Q: What is the target, and where does the binder sit?

A: It is KdsC, a 3-deoxy-D-manno-octulosonate 8-phosphate phosphatase from Pseudodesulfovibrio. The site includes a helix bearing Pro133, Glu134, Ile136 and Glu137, the loops on either side with Pro129, Trp141 and Val142, and nearby Asp3 and Glu154. Nothing here is measured: all structures and binding effects are a model's predictions.

Q: The target sequence is MVDRALELAKNIKLIVLDVDGVLTDGGLYFGDDGLIMKRFNVQDGFGIKLAQSAGLHIGVITGLNQKPVERRVSELGITLYSPGHHHKVAPFLAMCESLGIQPEQAAFMGDDWIDLGVMSKAGLALSVPNGLPEVIEAADWVSARKGGEGAVREAIGFILEAQGLLEDAKKQWVE

The starting binder, a nanobody, is DVQLQASGGGSVQAGGSLRLSCVASQNLADFVLMGWYRQVPGSQRERVALISDEKIIYAGSVEGRFTISRDNAKNSIYLQMNNLKPEDSAVYYCRAVKTNSYWGQGTQVTVSS

This is the structural model for those sequences.
């Protein structure tokens, strides 16, 4: 067995993402009058569109329920979106069921303790270098780039490459 | 390609001490997590100690007796094992995480009553 993460990535049909610390750097920006802002990475967004164009599904599960996330998810065409869940296993399994796939065919990318349960159910557990030690320990694969700095783009690239889909996906944009 | 070389195992009487070493083929700063695990035949590997830039975590069964440390200049991590017990007998493996996990070949620790 040469590379466990590479072998697991070949079976993935769904990539489920945490938001804070994964799609973002984990920063919370509060303003007066209830203003909440989030910073997302444009390369992650394009990576998500690449995965979708290659036939993969993208899901998002987050403990928070915030309008900037709802807007980002909507503009990226992500329909598998479960906000406000402190316990992520049930919504993760529901996403798999809705697609008719086994949990072993889904990846989860997390950074904190609340992600450990779902990471243990996923077929491919992904994390970020800014994740907690226990989460990195549990991961099959860890990005080189931090959350909010292209980590999700990197994970998608890894999965598409493992499936031999990356070159065809790139062709649609460079020709 | 990362290589890890574990050493320092041996036989010791209960109450004794051993120091395990693990030398990496590249700079330790490249890893986001390092640690020691142990395995008794027929069982799964279990965590003994983890070390990252900001945090050290020990298994409850070894806390207060074992100490993980690192020396970046020597590309090495260590496990100082004090007050050893027969139940600490196992093969000890070092681990380093970058994008993937890399494992050392293991070093045997045998603690006699």
């Amino acid at each position: 067995m040469v590379d466990r993460a590479l072998e697991l990535a070949k079976n993935i049909k769904l990539i489920v993402l945490d938001v804070d610390g994964v799609l973002t750097d984990g920063g919370l920006y509060f303003g007066d009058d209830g203003l909440i802002m989030k910073r997302f990475n444009v390369q992650d967004g394009f990576g998500i569109k690449l995965a979708q164009s290659a036939g993969l599904h993208i899901g998002v599960i987050t403990g928070l329920n915030q309008k900037p996330v709802e807007r980002r998810v909507s503009e990226l065409g992500i329909t598998l979106y479960s906000p406000g869940h402190h316990h992520k296993v049930a919504p993760f399994l529901a996403m798999c069921e809705s697609l008719g796939i086994q949990p072993e065919q889904a990846a989860f990318m997390g950074d904190d303790w609340i992600d450990l349960g779902v990471m243990s159910k996923a077929g491919l557990a992904l994390s970020v270098p800014n994740g907690l030690p226990e989460v990195i320990e549990a991961a099959d694969w860890v990005s080189a780039r931090k959350g909010g700095e292209g980590a999700v783009r990197e994970a998608i690239g890894f999965i598409l490459e493992a499936q031999g889909l990356l070159e065809d996906a790139k062709k649609q944009w460079v020709e | 390609d990362v290589q890890l070389q574990a050493s320092g195992g041996g036989s010791v009487q209960a109450g004794g001490s051993l120091r395990l070493s693990c030398v990496a083929s590249q700079n330790l700063a490249d890893f986001v997590l390092m640690g020691w695990y142990r395995q008794v035949p027929g069982s799964q590997r279990e965590r003994v100690a983890l070390i990252s830039d900001e945090k050290i975590i020990y298994a409850g069964s070894v806390e207060g007796r074992f100490t993980i440390s690192r020396d970046n200049a020597k590309n090495s991590i260590y496990l100082q094992m004090n007050n050893l017990k027969p139940e600490d007998s196992a093969v000890y493996y070092c681990r380093a995480v970058k994008t993937n996990s890399y494992w050392g070949q293991g070093t045997q620790v045998t603690v006699s009553s």

Numbering runs sequentially along each chain, with no antibody scheme. Taking this binder as the first reference, tell me if Ser52Val in CDR2 compromises binding.

A: Yes, predicted binding is badly compromised. The binder's Ser52 only grazes target Pro133, and with valine the model cannot place the nanobody reliably. Valine branches right beside the backbone and may fit poorly here, but without a dependable structure that is a guess.

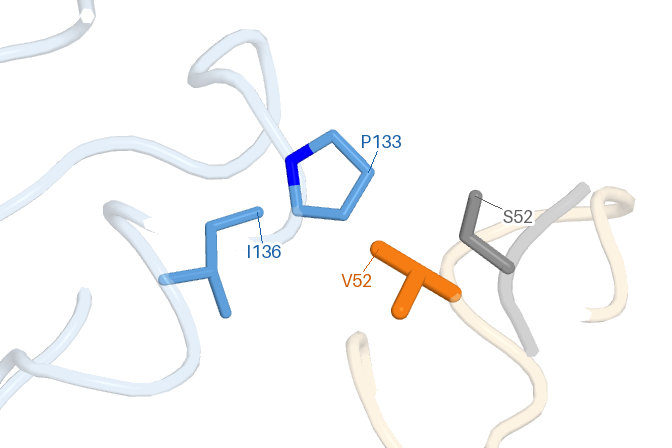
Ser52Val near Pro133 and Ile136, with the old side chain gray, the new one orange and target residues blue, as in every close-up. The close-ups each come from a single predicted structure, whose polar contacts are dashed; the text goes by what most predictions agree on, which may be fewer bonds.

Q: Any binding penalty from Thr99Gln in CDR3?

A: None; it's a predicted bonus. The binder's Thr99 makes a backbone-to-backbone hydrogen bond with target Val142. Glutamine keeps it, lies against Trp141 and Val142, and adds a hydrogen bond to Glu154. Its extra length probably brings the amide within reach of that carboxylate. This mutant becomes the reference.

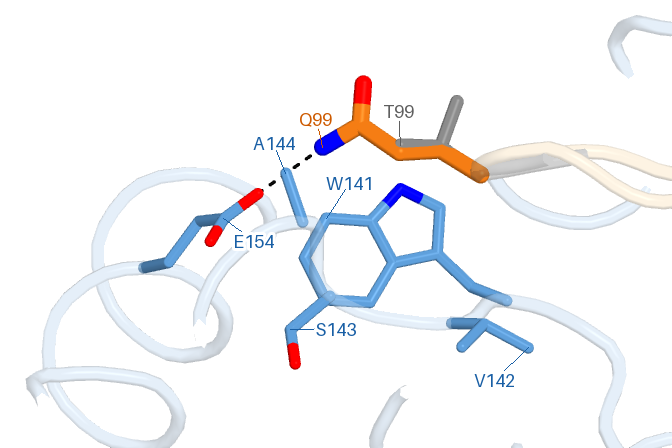
Thr99Gln with target Trp141, Val142, Ser143, Ala144 and Glu154.

Q: If Leu50Asn in CDR2 were adopted, would it be worth keeping for binding purposes?

A: No, predicted binding declines steeply. Leucine rests against target Glu137, whereas asparagine hydrogen-bonds to it. The binder's Glu54 also meets Pro133, and its Lys55 forms a salt bridge with Glu134. However, its Leu33 loses Glu137 and its Val97 loses Ile136. The new polar contacts, which must compete with water, apparently cannot repay the lost packing.

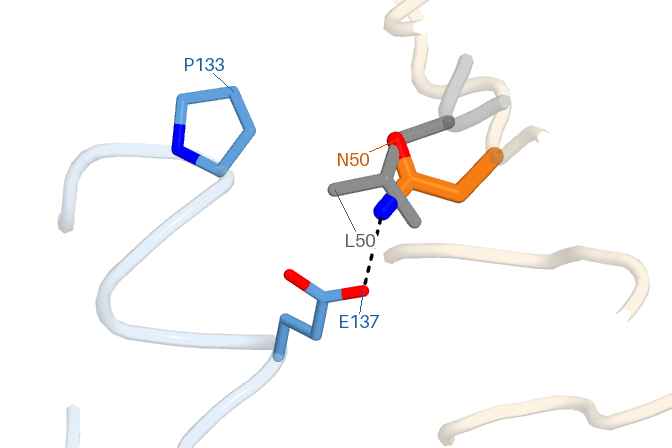
Leu50Asn with target Pro133 and Glu137.

Q: Would Gln99Leu be a gain or a loss for binding to the target?

A: A large predicted loss. Leucine keeps the backbone bond to target Val142 and touches Trp141, Ser143 and Ala144, but gives up the packing against Val142 and cannot hydrogen-bond to Glu154. Together with the threonine comparison, this suggests that glutamine's polar tip matters more than bulk alone.

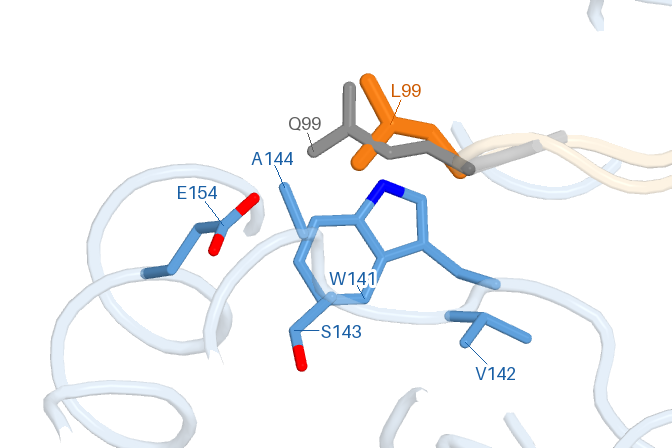
Gln99Leu with target Trp141, Val142, Ser143, Ala144 and Glu154.

Q: Does Lys55Met in CDR2 leave binding intact?

A: No, it is expected to impair binding. Both side chains lie against target Pro133, so the contacts don't explain the drop. Losing a positive charge near an acidic helix is one possible cause.

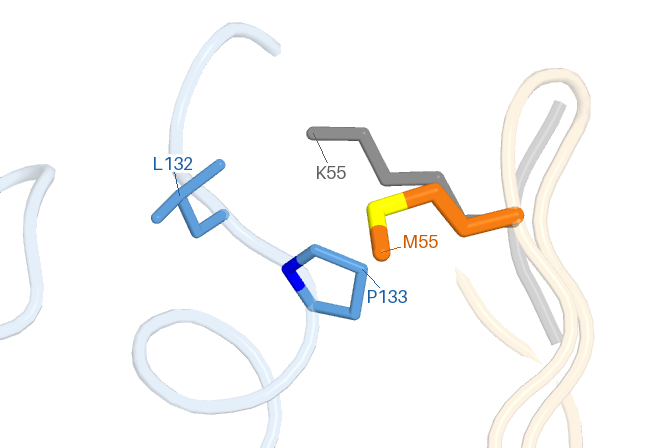
Lys55Met with target Leu132 and Pro133.

Q: Tell me if Ile57Ser, also in CDR2, compromises binding.

A: Yes, severely, in the prediction. Isoleucine covers target Pro133 and Glu134; serine still touches Pro133 and hydrogen-bonds to Glu134. Elsewhere, the binder's Leu50 and Ser52 settle against Pro133 and its Val32 reaches Val142. But Val32 and Val97 both leave target Ile136, and the binder's Arg95 loses its bond to the Glu137 backbone. The larger nonpolar side chain seems to keep the nanobody seated on the helix.

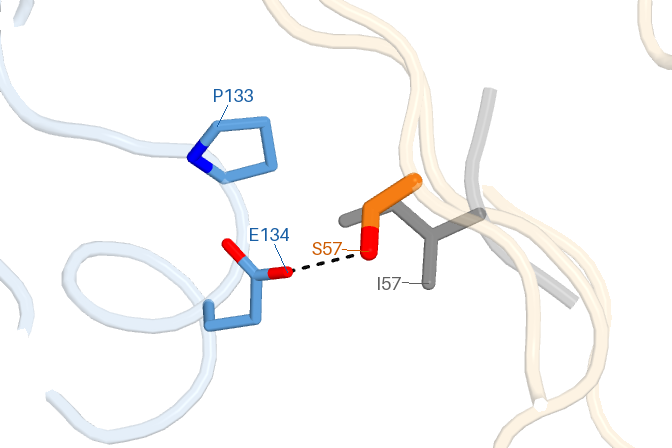
Ile57Ser with target Pro133 and Glu134.

Q: Any binding penalty from Asn100Ile in CDR3?

A: None; the model shows a benefit. The binder's Asn100 hydrogen-bonds to target Asp3 in the starting design, but in the current reference it merely brushes Val2, Ala5, Asp140 and Trp141. Isoleucine brushes the last three, and the binder's Gln99 loses its contact with Trp141. These contacts don't account for the gain. The new reference carries Thr99Gln+Asn100Ile.

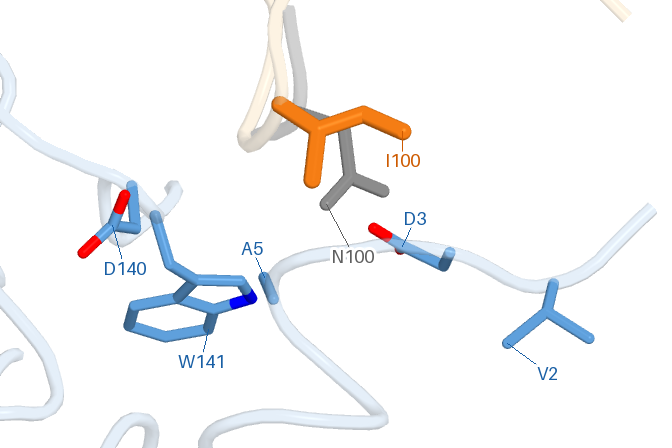
Asn100Ile with target Val2, Asp3, Ala5, Asp140 and Trp141.

Q: If Leu33Phe in CDR1 were adopted, would it be worth keeping?

A: No, computed binding falls sharply. Leucine nestles against target Pro133, Ile136 and Glu137, in the middle of the site. With phenylalanine, no trustworthy arrangement of the complex emerges. A rigid aromatic ring may simply be too big for that space.

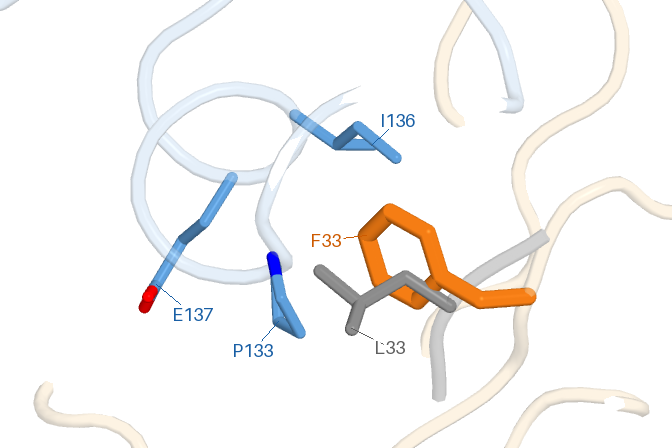
Leu33Phe with target Pro133, Ile136 and Glu137.

Q: On the current reference, would Ser52Val be a gain or a loss?

A: Again a large predicted loss, this time with a structure to inspect. Valine presses against target Pro133, which serine only skims, and the binder's Gln99 regains Trp141. Yet the binder's Leu33 and Lys55 come off Pro133, and its framework Tyr37 loses packing against Glu137. Valine appears to win its own contact by displacing others.

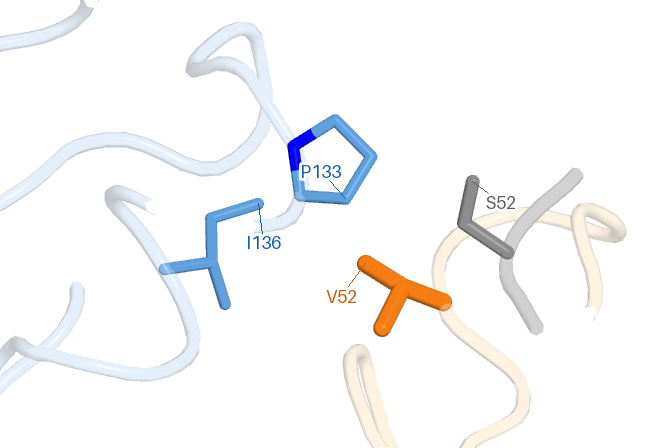
Ser52Val on the updated reference, with target Pro133 and Ile136.

Q: Does Leu50Arg leave binding intact?

A: No, predicted binding is heavily impaired. Leucine touches target Pro133 and Glu137 in this reference. Arginine keeps both and adds salt bridges to Glu134 and Glu137, while the binder's Ser52 moves against Pro133. However, the binder's Lys55 and Ile57 lose Pro133, and its Val32 loses Pro129. The charge suits the helix, but accommodating so long a side chain probably disturbs the surrounding fit.

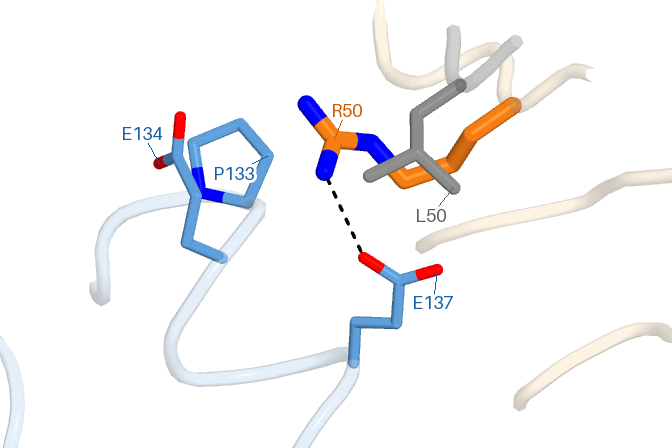
Leu50Arg with target Pro133, Glu134 and Glu137.

Q: Tell me if Ser52Lys compromises binding.

A: It doesn't; it is predicted to strengthen it. Where serine hardly reaches target Pro133, lysine runs along Pro133 and Ile136 and hydrogen-bonds to the backbone of Pro129, with no contacts lost elsewhere. Unlike valine, it is unbranched and flexible, which plausibly lets it thread between its neighbors and deliver its amino group to a carbonyl. The reference is now Ser52Lys+Thr99Gln+Asn100Ile.

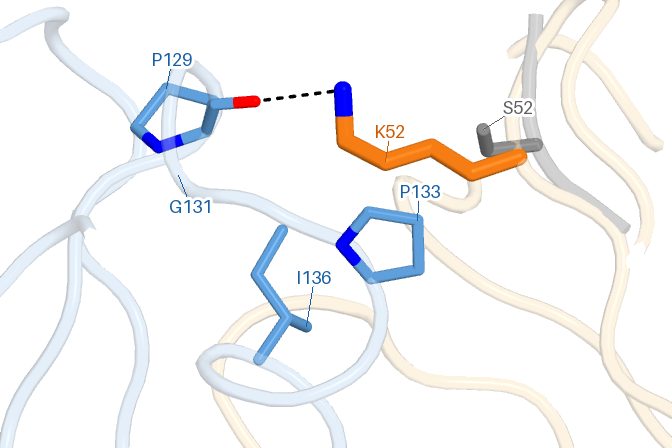
Ser52Lys with target Pro129, Gly131, Pro133 and Ile136.

Q: Any binding penalty from Leu50Val?

A: Yes, a predicted penalty. Leucine sits against target Glu137, while valine, one carbon smaller, scarcely reaches it. Being nonpolar is apparently not enough without sufficient size.

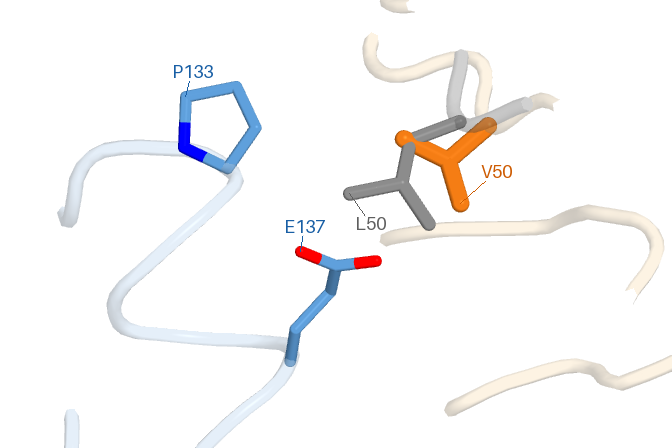
Leu50Val with target Pro133 and Glu137.

Q: If Leu33Val were adopted, would it be worth keeping?

A: No, modelled binding declines. Of leucine's target partners, valine retains Ile136 but loses Pro133 and Glu137. The binder's Leu50 picks up Pro133, but its Gln99 no longer lies against Val142, and its Ile100 loses the contact with Asp3 that it has in this reference. With valine seemingly too short and phenylalanine too bulky, position 33 looks sensitive to size.

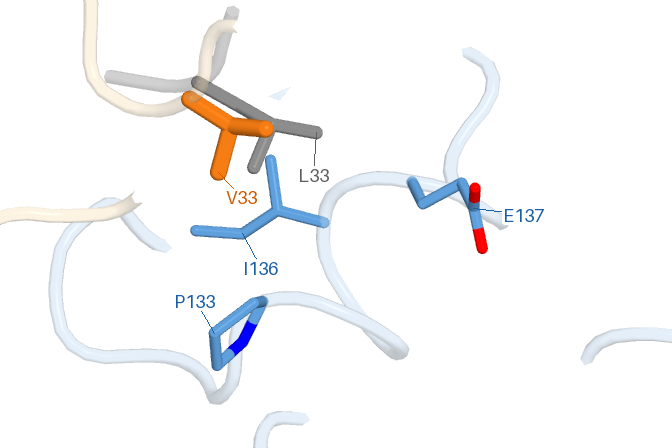
Leu33Val with target Pro133, Ile136 and Glu137.

Q: Would Leu50Ile be a gain or a loss?

A: Neither one; predicted binding is about the same. Isoleucine preserves leucine's contact with target Glu137 and adds one with Pro133. The two have the same size and nonpolar character, which seems to be what this position needs. The reference keeps leucine.

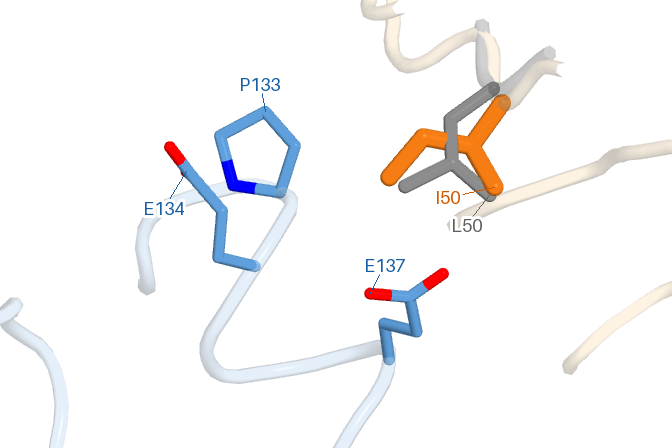
Leu50Ile with target Pro133, Glu134 and Glu137.

Q: Does Arg95Leu in CDR3 leave binding intact?

A: No, it is predicted to impair binding greatly. Arginine lies against target Glu137 and hydrogen-bonds to its backbone. Leucine is shorter, has no side-chain donor and makes no lasting contact with the target, so losing that anchor is the likely cause.

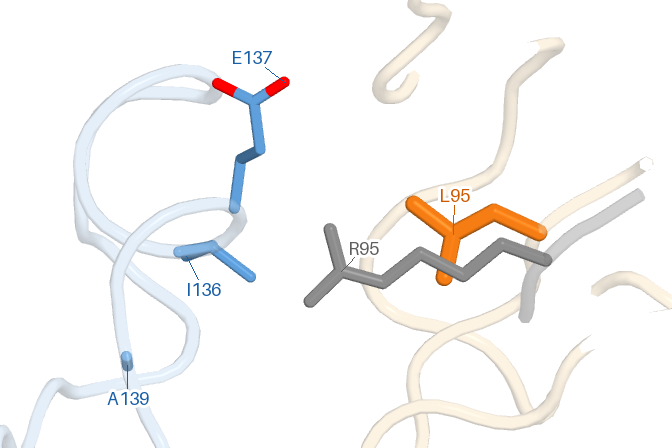
Arg95Leu with target Ile136, Glu137 and Ala139.

Q: Which design comes out best overall?

A: Ser52Lys+Thr99Gln+Asn100Ile, which is predicted to bind far better than the start and has a confidently modelled interface. Its sequence is DVQLQASGGGSVQAGGSLRLSCVASQNLADFVLMGWYRQVPGSQRERVALIKDEKIIYAGSVEGRFTISRDNAKNSIYLQMNNLKPEDSAVYYCRAVKQISYWGQGTQVTVSS

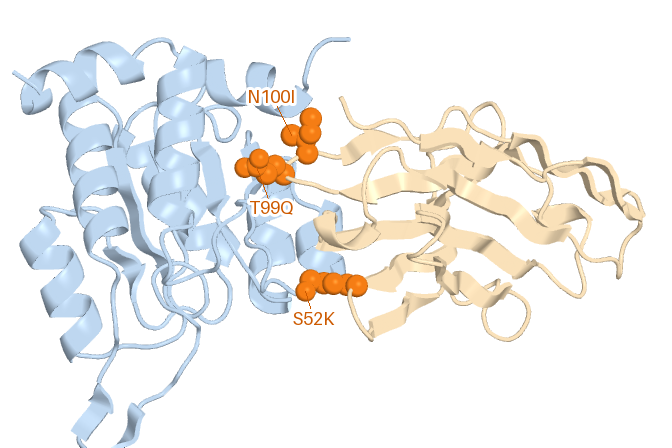
The whole final complex, with the target pale blue, the binder pale orange and the side chains that differ from the start as orange spheres.

Q: What does this target want from a binder?

A: The predictions favor a close fit around target Pro133, Ile136 and Glu137. On the binder, that means medium-sized nonpolar side chains: leucine at 33, leucine or isoleucine at 50, and isoleucine at 57. Val32 and Val97 also cover target Ile136, though neither is varied here.

Around this core, they favor long polar side chains with specific partners. The binder's Lys52 reaches the Pro129 backbone, Arg95 the Glu137 backbone, and Gln99 the Glu154 side chain while its own backbone pairs with Val142. Framework Tyr37 and Arg47, also unvaried, hold target Glu137 by a hydrogen bond and a salt bridge. Lysine is preferred to methionine at binder position 55, and isoleucine to asparagine at 100, for less clear reasons.

The predictions argue against shrinking the core side chains, putting phenylalanine at 33 or valine at 52, and replacing Arg95 or Gln99 with leucine. Above all, they disfavor trading core packing for bonds to the helix's glutamates: asparagine or arginine at 50 and serine at 57 each make such bonds, yet each is predicted to bind far worse.